# Interface substitutions in an antibody Fv directed at an anti-sigma factor antagonist

The target was an anti-sigma factor antagonist, a type of bacterial protein that helps regulate transcription. The site was a largely helical surface with nonpolar side chains at its centre and charged ones around its rim.

Target sequence: MQATMQQDGSKAIIKLSGSFTFEVHREFKQVTNSALERNDITALEIDLGDVDYMDSAALGMLLLLNERSAGRKISLVNCKGTVRSVLDIANFSKIFEIH

Starting Fv: VH: QVQLVQSGAEVKKPGSSVKVSCKASGGTFSSYSIHWVRQAPGQGLEWIGRIDPLFVTTNYNQKFKGRATITADKSTSTAYMELSSLRSEDTAVYYCARDTHPSLFILAYWGQGTLVTVSS VL: QIQLTQSPSSLSASVGDRVTITCSASSSIFEIYWYQQKPGKAPKAWIYYTDYLQSGVPSRFSGSGSGTDYTLTISSLQPEDFATYYCQQESSYTSTFGGGTKVEIK

Binder residues are marked HC (heavy chain) or LC (light chain), and unmarked residues belong to the target. Numbering is sequential along each chain. All structures, and all verdicts on whether a substitution strengthened, weakened or preserved binding, came from computation rather than measurement.

In the starting model, CDR-H3 lay across Phe22 and the helix running from Ser56 to Glu67, with CDR-H2 beside it. The LC loops covered Phe22, His25, Arg26 and Lys29. Each mutant was made from and compared with the template, meaning the best design up to that point.

## The LC contacts and the CDR-H3 apex

Glutamine in place of LC Glu90, in CDR-L3, gave a predicted gain in binding. Both side chains rested against Phe22, so the benefit may have come from removing a charge beside a nonpolar ring while keeping the same shape. Elsewhere, LC Phe30 exchanged its backbone hydrogen bond to Arg26 for packing, and HC Leu54 lost Ile89. This mutant became the template.

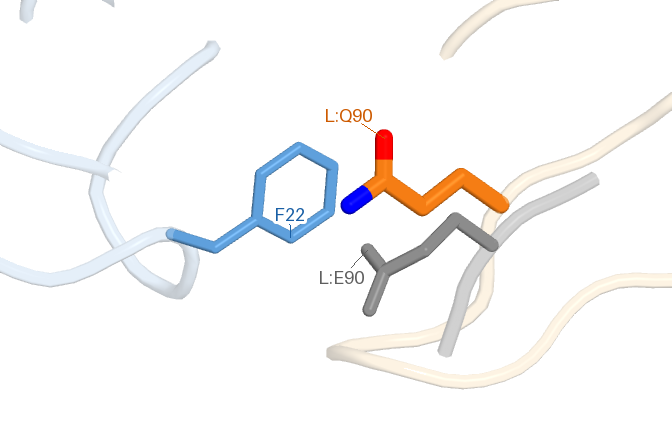
Glutamine in place of LC Glu90 beside Phe22, with the old side chain in gray, the new one in orange and the target in blue. Only one of the repeated predictions is pictured each time, with dashes for its possible hydrogen bonds; only those that persist from model to model count as bonds in the text.

With phenylalanine in place of LC Tyr48, a framework residue, the Fv was predicted to bind more weakly. Either ring touched Leu64, and CDR-L1 even gained hydrogen bonds to His25 and Arg26, so the contacts did not explain the cost of removing the hydroxyl. Tyrosine was retained.

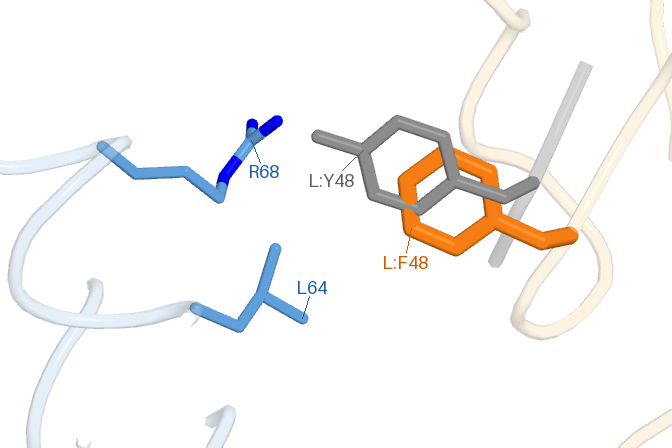
Phenylalanine in place of LC Tyr48, with Leu64 and Arg68.

Tyrosine in place of HC Pro102, in CDR-H3, caused a large predicted loss and was not kept. Proline had fitted against Ser56, Leu59, Gly60 and Leu63. Tyrosine reached Phe92 but left Gly60, and HC Leu104 parted from Leu64. Glycine leaves a shallow hollow on a helix face, which the compact proline probably suited better than a long aromatic side chain.

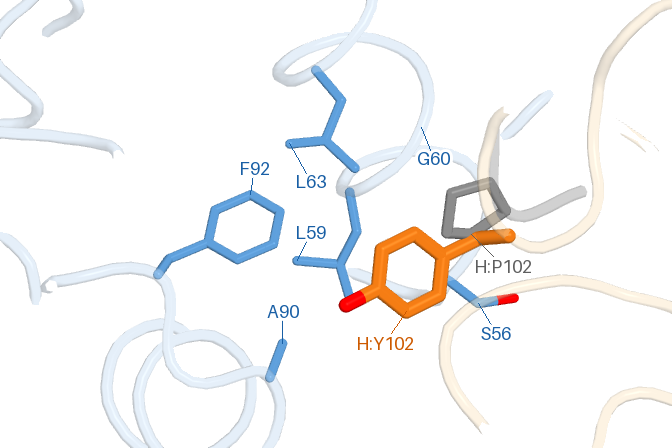
Tyrosine in place of HC Pro102, with Ser56, Leu59, Gly60, Leu63 and Phe92.

The modelled interface improved with histidine in place of LC Tyr52, in CDR-L2. Tyrosine had lain against Lys29 and Arg68 and hydrogen-bonded to Asn33 and Arg68, whereas histidine only grazed Arg68. Although LC Tyr48 lost Leu64, LC Phe30 gained Lys29 and LC Tyr49 formed a hydrogen bond to His25. The smaller ring may have let these neighbours settle more favourably. Histidine was carried forward.

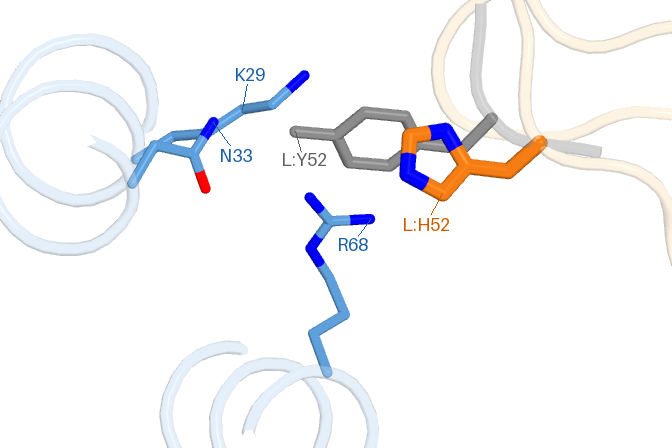
Histidine in place of LC Tyr52, with Lys29, Asn33 and Arg68.

## CDR-H3 and its flanking loops

A CDR-H3 mutant with tyrosine in place of HC His101, leucine in place of HC Ser103 and isoleucine in place of HC Leu104 was expected to be a much weaker binder. Histidine had touched Gly60, Leu63 and Leu64 and hydrogen-bonded to Glu67, but tyrosine kept only Leu63. The new leucine lost the serine's contacts with Ser56 and Ala57, and isoleucine fell short of Leu64. The loop apparently fitted the helix less closely, though no single substitution could be blamed. None was kept.

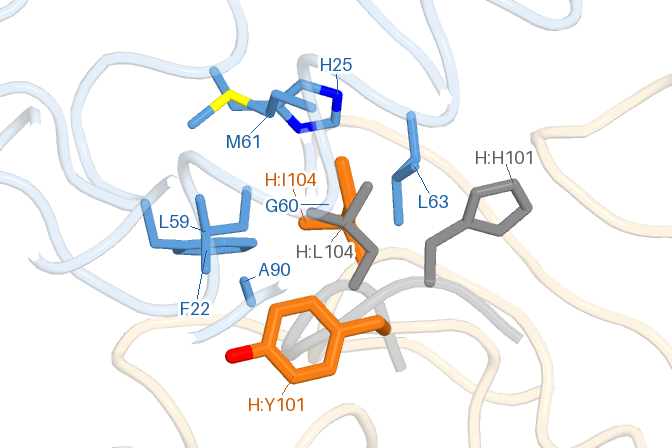
Isoleucine in place of HC Leu104 and tyrosine in place of HC His101, with Phe22, Gly60, Met61 and Leu63.

Combining tyrosine in place of HC Pro102, aspartate in place of LC Glu31 (CDR-L1) and tyrosine in place of LC His52 made the Fv far less likely to bind, by the model. No reliable pose emerged. Both tyrosines had already compared unfavourably on their own, and the shorter aspartate may also have strained the salt bridge that glutamate made with Lys29. The template was unchanged.

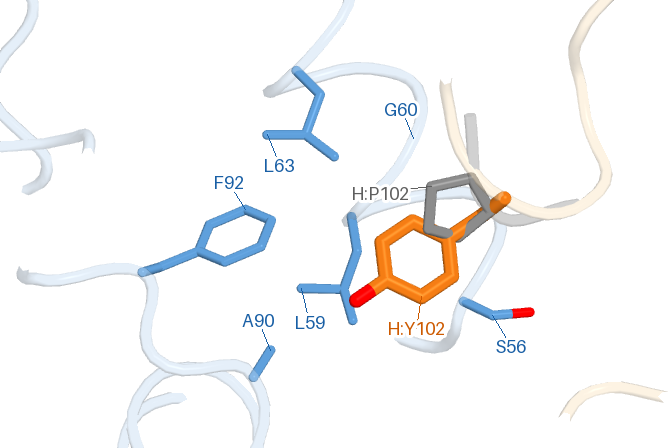
Tyrosine in place of HC Pro102, shown with Ser56, Leu59, Gly60 and Leu63.

Leucine in place of HC Pro53, in CDR-H2, produced a large predicted loss, and the mutant was set aside. Proline had made no consistent contact with the target, yet the mutant could not be placed with confidence. An effect on loop shape was possible, but the contacts offered no explanation.

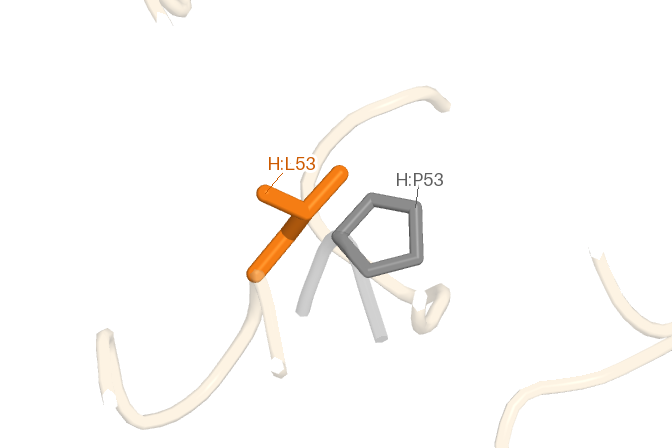
Leucine in place of HC Pro53, with no target residue near enough to be drawn.

The modelled interface deteriorated sharply with tryptophan in place of HC Tyr32 (CDR-H1) and glutamine in place of both LC Ile29 and LC Phe30 (CDR-L1). The first two positions lost their glancing contacts with Leu63 and Arg26, respectively. Phenylalanine had covered His25, Arg26 and Lys29, whereas its replacement lay against Phe22 and Glu23 and hydrogen-bonded to Glu23 and Arg26. HC Asp52 also lost its hydrogen bond to Ser56. The new polar contacts apparently did not compensate, and the mutant was dropped.

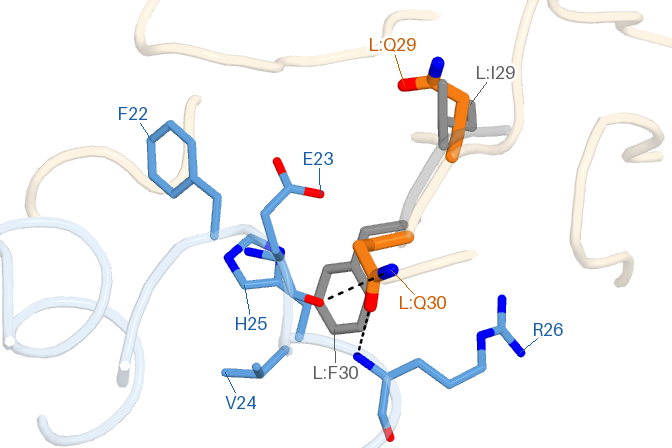
Glutamine in place of LC Phe30 and LC Ile29 near Phe22, Glu23, His25 and Arg26, with the old binder laid onto the new pose.

Glycine in place of HC Asp99 (CDR-H3), aspartate in place of LC Glu31 and tyrosine in place of LC His52 gave a mutant predicted to bind much more weakly. Its pose was too uncertain to assign contacts. HC Asp99 had not steadily touched the target, so glycine may have acted by loosening the loop, but this could not be separated from the LC substitutions near Lys29 and Arg68. The template stood.

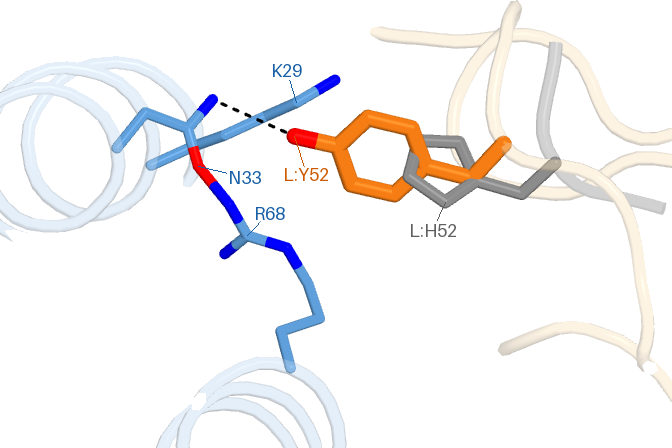
Tyrosine in place of LC His52, with Lys29, Asn33 and Arg68.

Valine in place of HC His101, glutamine in place of LC Tyr49 (CDR-L2) and lysine in place of LC Gln90 together brought a large predicted loss. Valine held only Leu63 and could not hydrogen-bond to Glu67, while the adjacent HC Pro102 lost Ser56, Leu59 and Gly60. Glutamine preserved the tyrosine's hydrogen bond to His25 but not its packing against His25, Lys29 and Leu64. Lysine still met Phe22, although it returned a charge to that ring's surroundings. Any of these could have contributed, and none was retained.

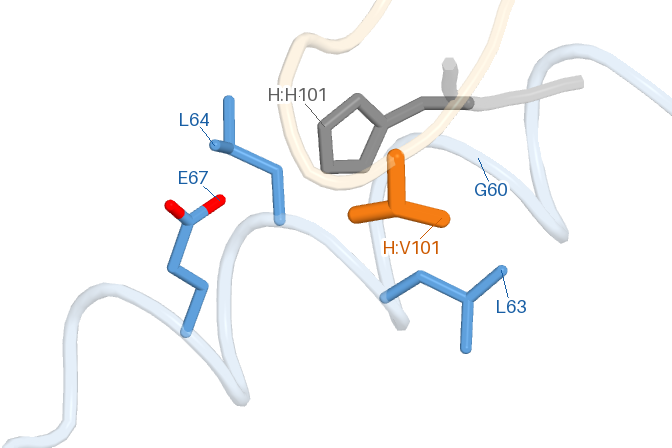
Valine in place of HC His101, with Gly60, Leu63, Leu64 and Glu67.

## The CDR3 loops and the target helices

With valine in place of HC Leu104, the model judged the Fv much less likely to bind. Leucine had spanned Phe22, Gly60, Met61 and Leu64, the nonpolar centre of the site, and the mutant had no dependable pose. The shorter, beta-branched valine probably could not fill this patch, consistent with isoleucine's earlier failure to reach Leu64. Leucine stayed.

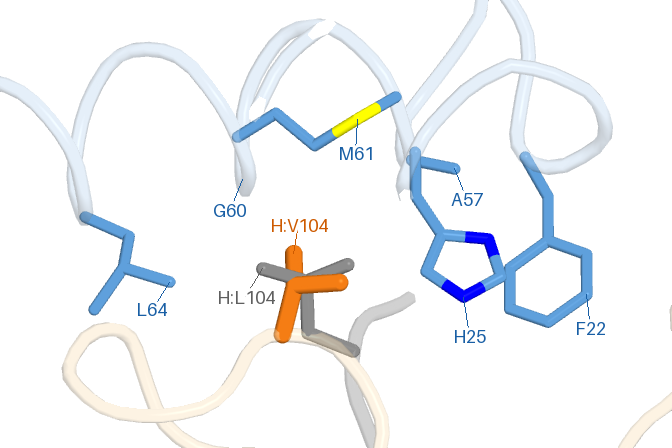
Valine in place of HC Leu104, with Phe22, Gly60, Met61 and Leu64.

Isoleucine in place of LC Ser92, in CDR-L3, was expected to yield a far weaker binder. Serine had hydrogen-bonded to Glu23, and the mutant's position on the target was uncertain. A bulky side chain without a hydroxyl plausibly suited this acidic edge poorly. Serine was kept.

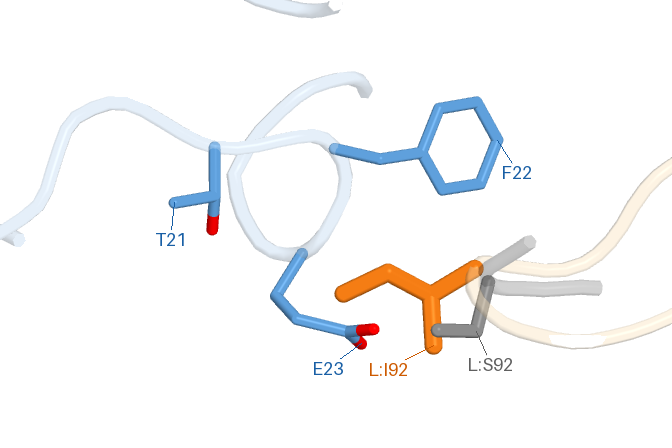
Isoleucine in place of LC Ser92 near Thr21, Phe22 and Glu23, with the mutant laid onto the template's pose.

Glycine in place of HC Pro102 made the modelled interface deteriorate markedly. Of the proline's partners, it only brushed Gly60 and Leu63. HC Ser103 also lost Ser56 and Ala57, and HC Leu104 lost Leu64. Since both a larger and a smaller residue fared badly, proline probably supplied both a close fit and the rigidity that positioned its neighbours. It remained in the template.

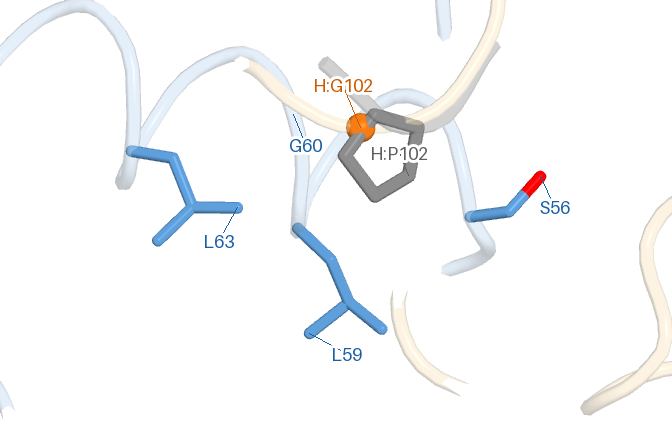
Glycine in place of HC Pro102, with Ser56, Leu59, Gly60 and Leu63.

The mutant with phenylalanine in place of HC His101 was predicted to bind far more weakly and was discarded. The ring retained Gly60 and Leu63 but lost Leu64 and the hydrogen bond to Glu67, and HC Pro102 slipped from Leu59 and Leu63. An aromatic ring without a hydrogen-bond donor therefore seemed insufficient here.

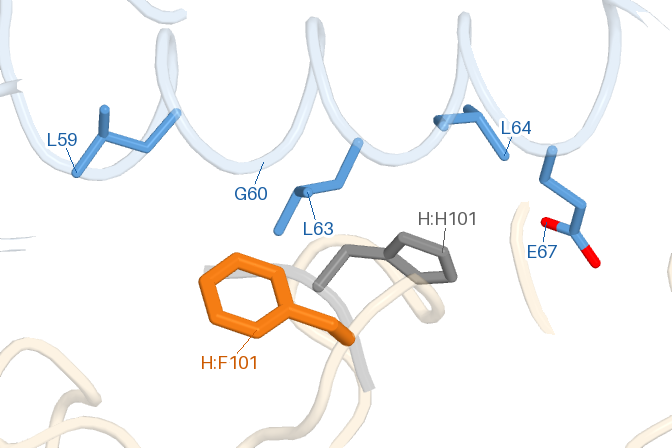
Phenylalanine in place of HC His101, with Gly60, Leu63, Leu64 and Glu67.

With isoleucine in place of HC Ser31 (CDR-H1), leucine in place of HC Pro53 and tyrosine in place of HC His101, the Fv was predicted to bind more tightly. Isoleucine added a nonpolar contact with Ala90, where serine had had no steady partner, and leucine, like proline, stayed off the target. Tyrosine covered Gly60, Leu63 and Leu64 and kept the hydrogen bond to Glu67 that phenylalanine had lacked. Among other shifts, HC Leu104 gained Ala57, while the hydrogen bonds from LC Tyr49 to His25 and LC Ser92 to Glu23 disappeared.

No single substitution could be credited. HC Leu53 had fared badly alone, and the contacts did not show why it was tolerated here. HC Tyr101 had missed Glu67 when nearby loop residues were also replaced, suggesting that its fit depended on them. All three substitutions entered the template.

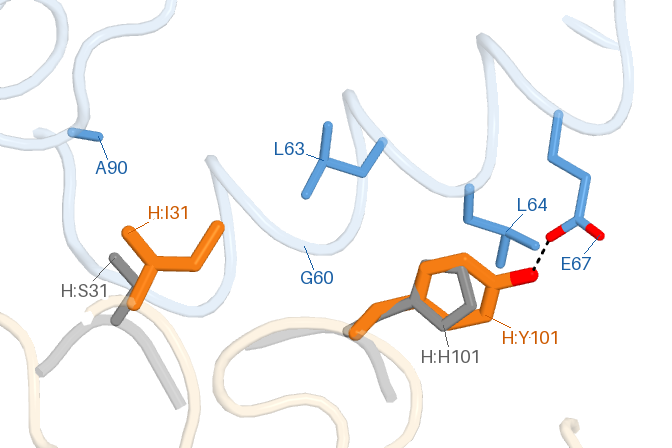
Tyrosine in place of HC His101 and isoleucine in place of HC Ser31, with Gly60, Leu63, Leu64, Glu67 and Ala90.

## Phe22 and the rim of the site

Tryptophan in place of LC Gln90 resulted in a predicted loss. It touched Phe22 as glutamine had, but LC Phe30 and LC Tyr49 both lost that residue, and LC Glu31 lost its hydrogen bond to His25. The large indole may have crowded the other side chains around Phe22. Glutamine was retained.

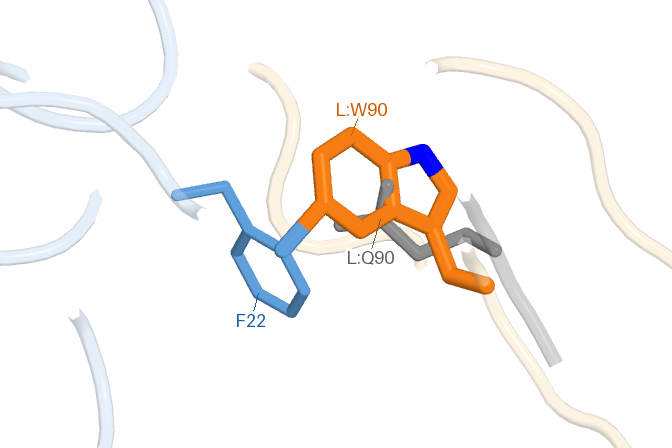
Tryptophan in place of LC Gln90, beside Phe22.

Asparagine in place of HC Leu54 (CDR-H2), with threonine in place of both LC Glu31 and LC Tyr49, left the Fv much less likely to bind, by the model. In the template, leucine touched Ile89, glutamate bonded to His25 and Lys29, and tyrosine lay against Phe22, His25, Lys29 and Leu64. Small, neutral polar residues probably could not replace this packing and charge pairing, but no trustworthy pose was available to show it. The mutant was not kept.

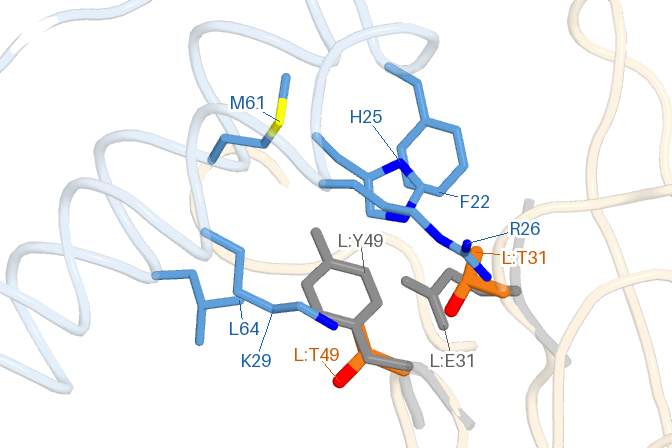
Threonine in place of LC Glu31 and LC Tyr49 near Phe22, His25, Lys29 and Leu64, with the mutant laid onto the template's pose.

A mutant carrying valine in place of HC Leu54, tryptophan in place of HC Ser103 and tyrosine in place of LC Glu31 was expected to be a much weaker binder. It could not be positioned reliably. Valine may have fallen short of Ile89, tryptophan may have been too large to sit against Ser56 and Ala57, and tyrosine lacked the charge to pair with Lys29. Their separate effects were unresolved, and the template was unchanged.

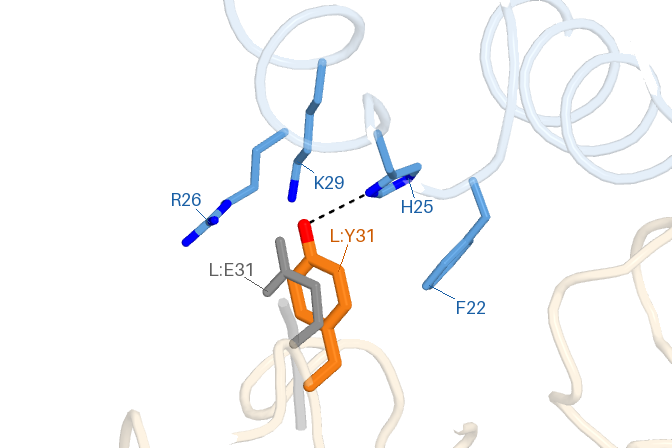
Tyrosine in place of LC Glu31, with Phe22, His25, Arg26 and Lys29.

## The interface as a whole

The best design carried HC Ile31, HC Leu53, HC Tyr101, LC His52 and LC Gln90. Its interface was modelled with confidence, and it was predicted to bind much more tightly than the starting Fv.

Final Fv: VH: QVQLVQSGAEVKKPGSSVKVSCKASGGTFSIYSIHWVRQAPGQGLEWIGRIDLLFVTTNYNQKFKGRATITADKSTSTAYMELSSLRSEDTAVYYCARDTYPSLFILAYWGQGTLVTVSS VL: QIQLTQSPSSLSASVGDRVTITCSASSSIFEIYWYQQKPGKAPKAWIYYTDHLQSGVPSRFSGSGSGTDYTLTISSLQPEDFATYYCQQQSSYTSTFGGGTKVEIK

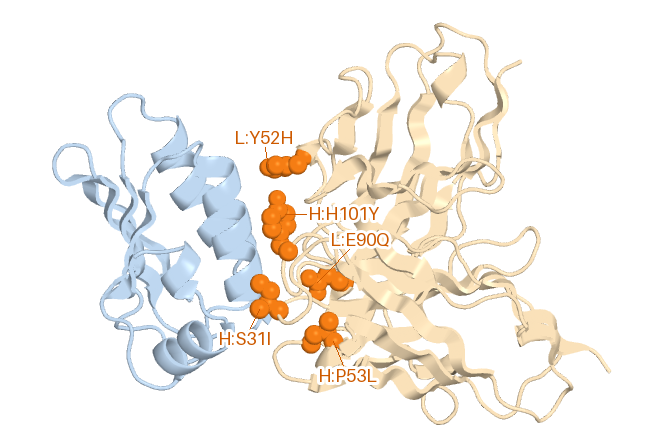
The final complex, with the target in pale blue, the binder in pale orange and the side chains that differ from the start as orange spheres.

The predictions favoured a CDR-H3 fitted closely to the helix around Gly60. This meant a ring able to hydrogen-bond to Glu67 at HC position 101 (histidine or tyrosine), followed by a rigid proline, a small serine and a leucine long enough to span Phe22, Met61 and Leu64. In the best design, the nonpolar HC Ile31, HC Leu54 and HC Phe55 extended the interface to Ala90, Ile89 and Val86, while HC Asp52 and LC Tyr93 hydrogen-bonded to Ser56 and Asp55.

On the LC side, the predictions favoured a neutral, medium-sized residue at position 90 beside Phe22, tyrosine at 48, histidine at 52 and serine at 92. The better designs also kept the aromatic LC Phe30 and LC Tyr49 around His25 and the acidic LC Glu31 opposite Lys29, although these were only ever replaced in combination. The model disfavoured added bulk or flexibility at the CDR-H3 apex, beta-branching at HC position 104, and a charge or large ring at LC position 90. Extra contacts at a substituted position were a poor guide to predicted binding when its neighbours lost theirs.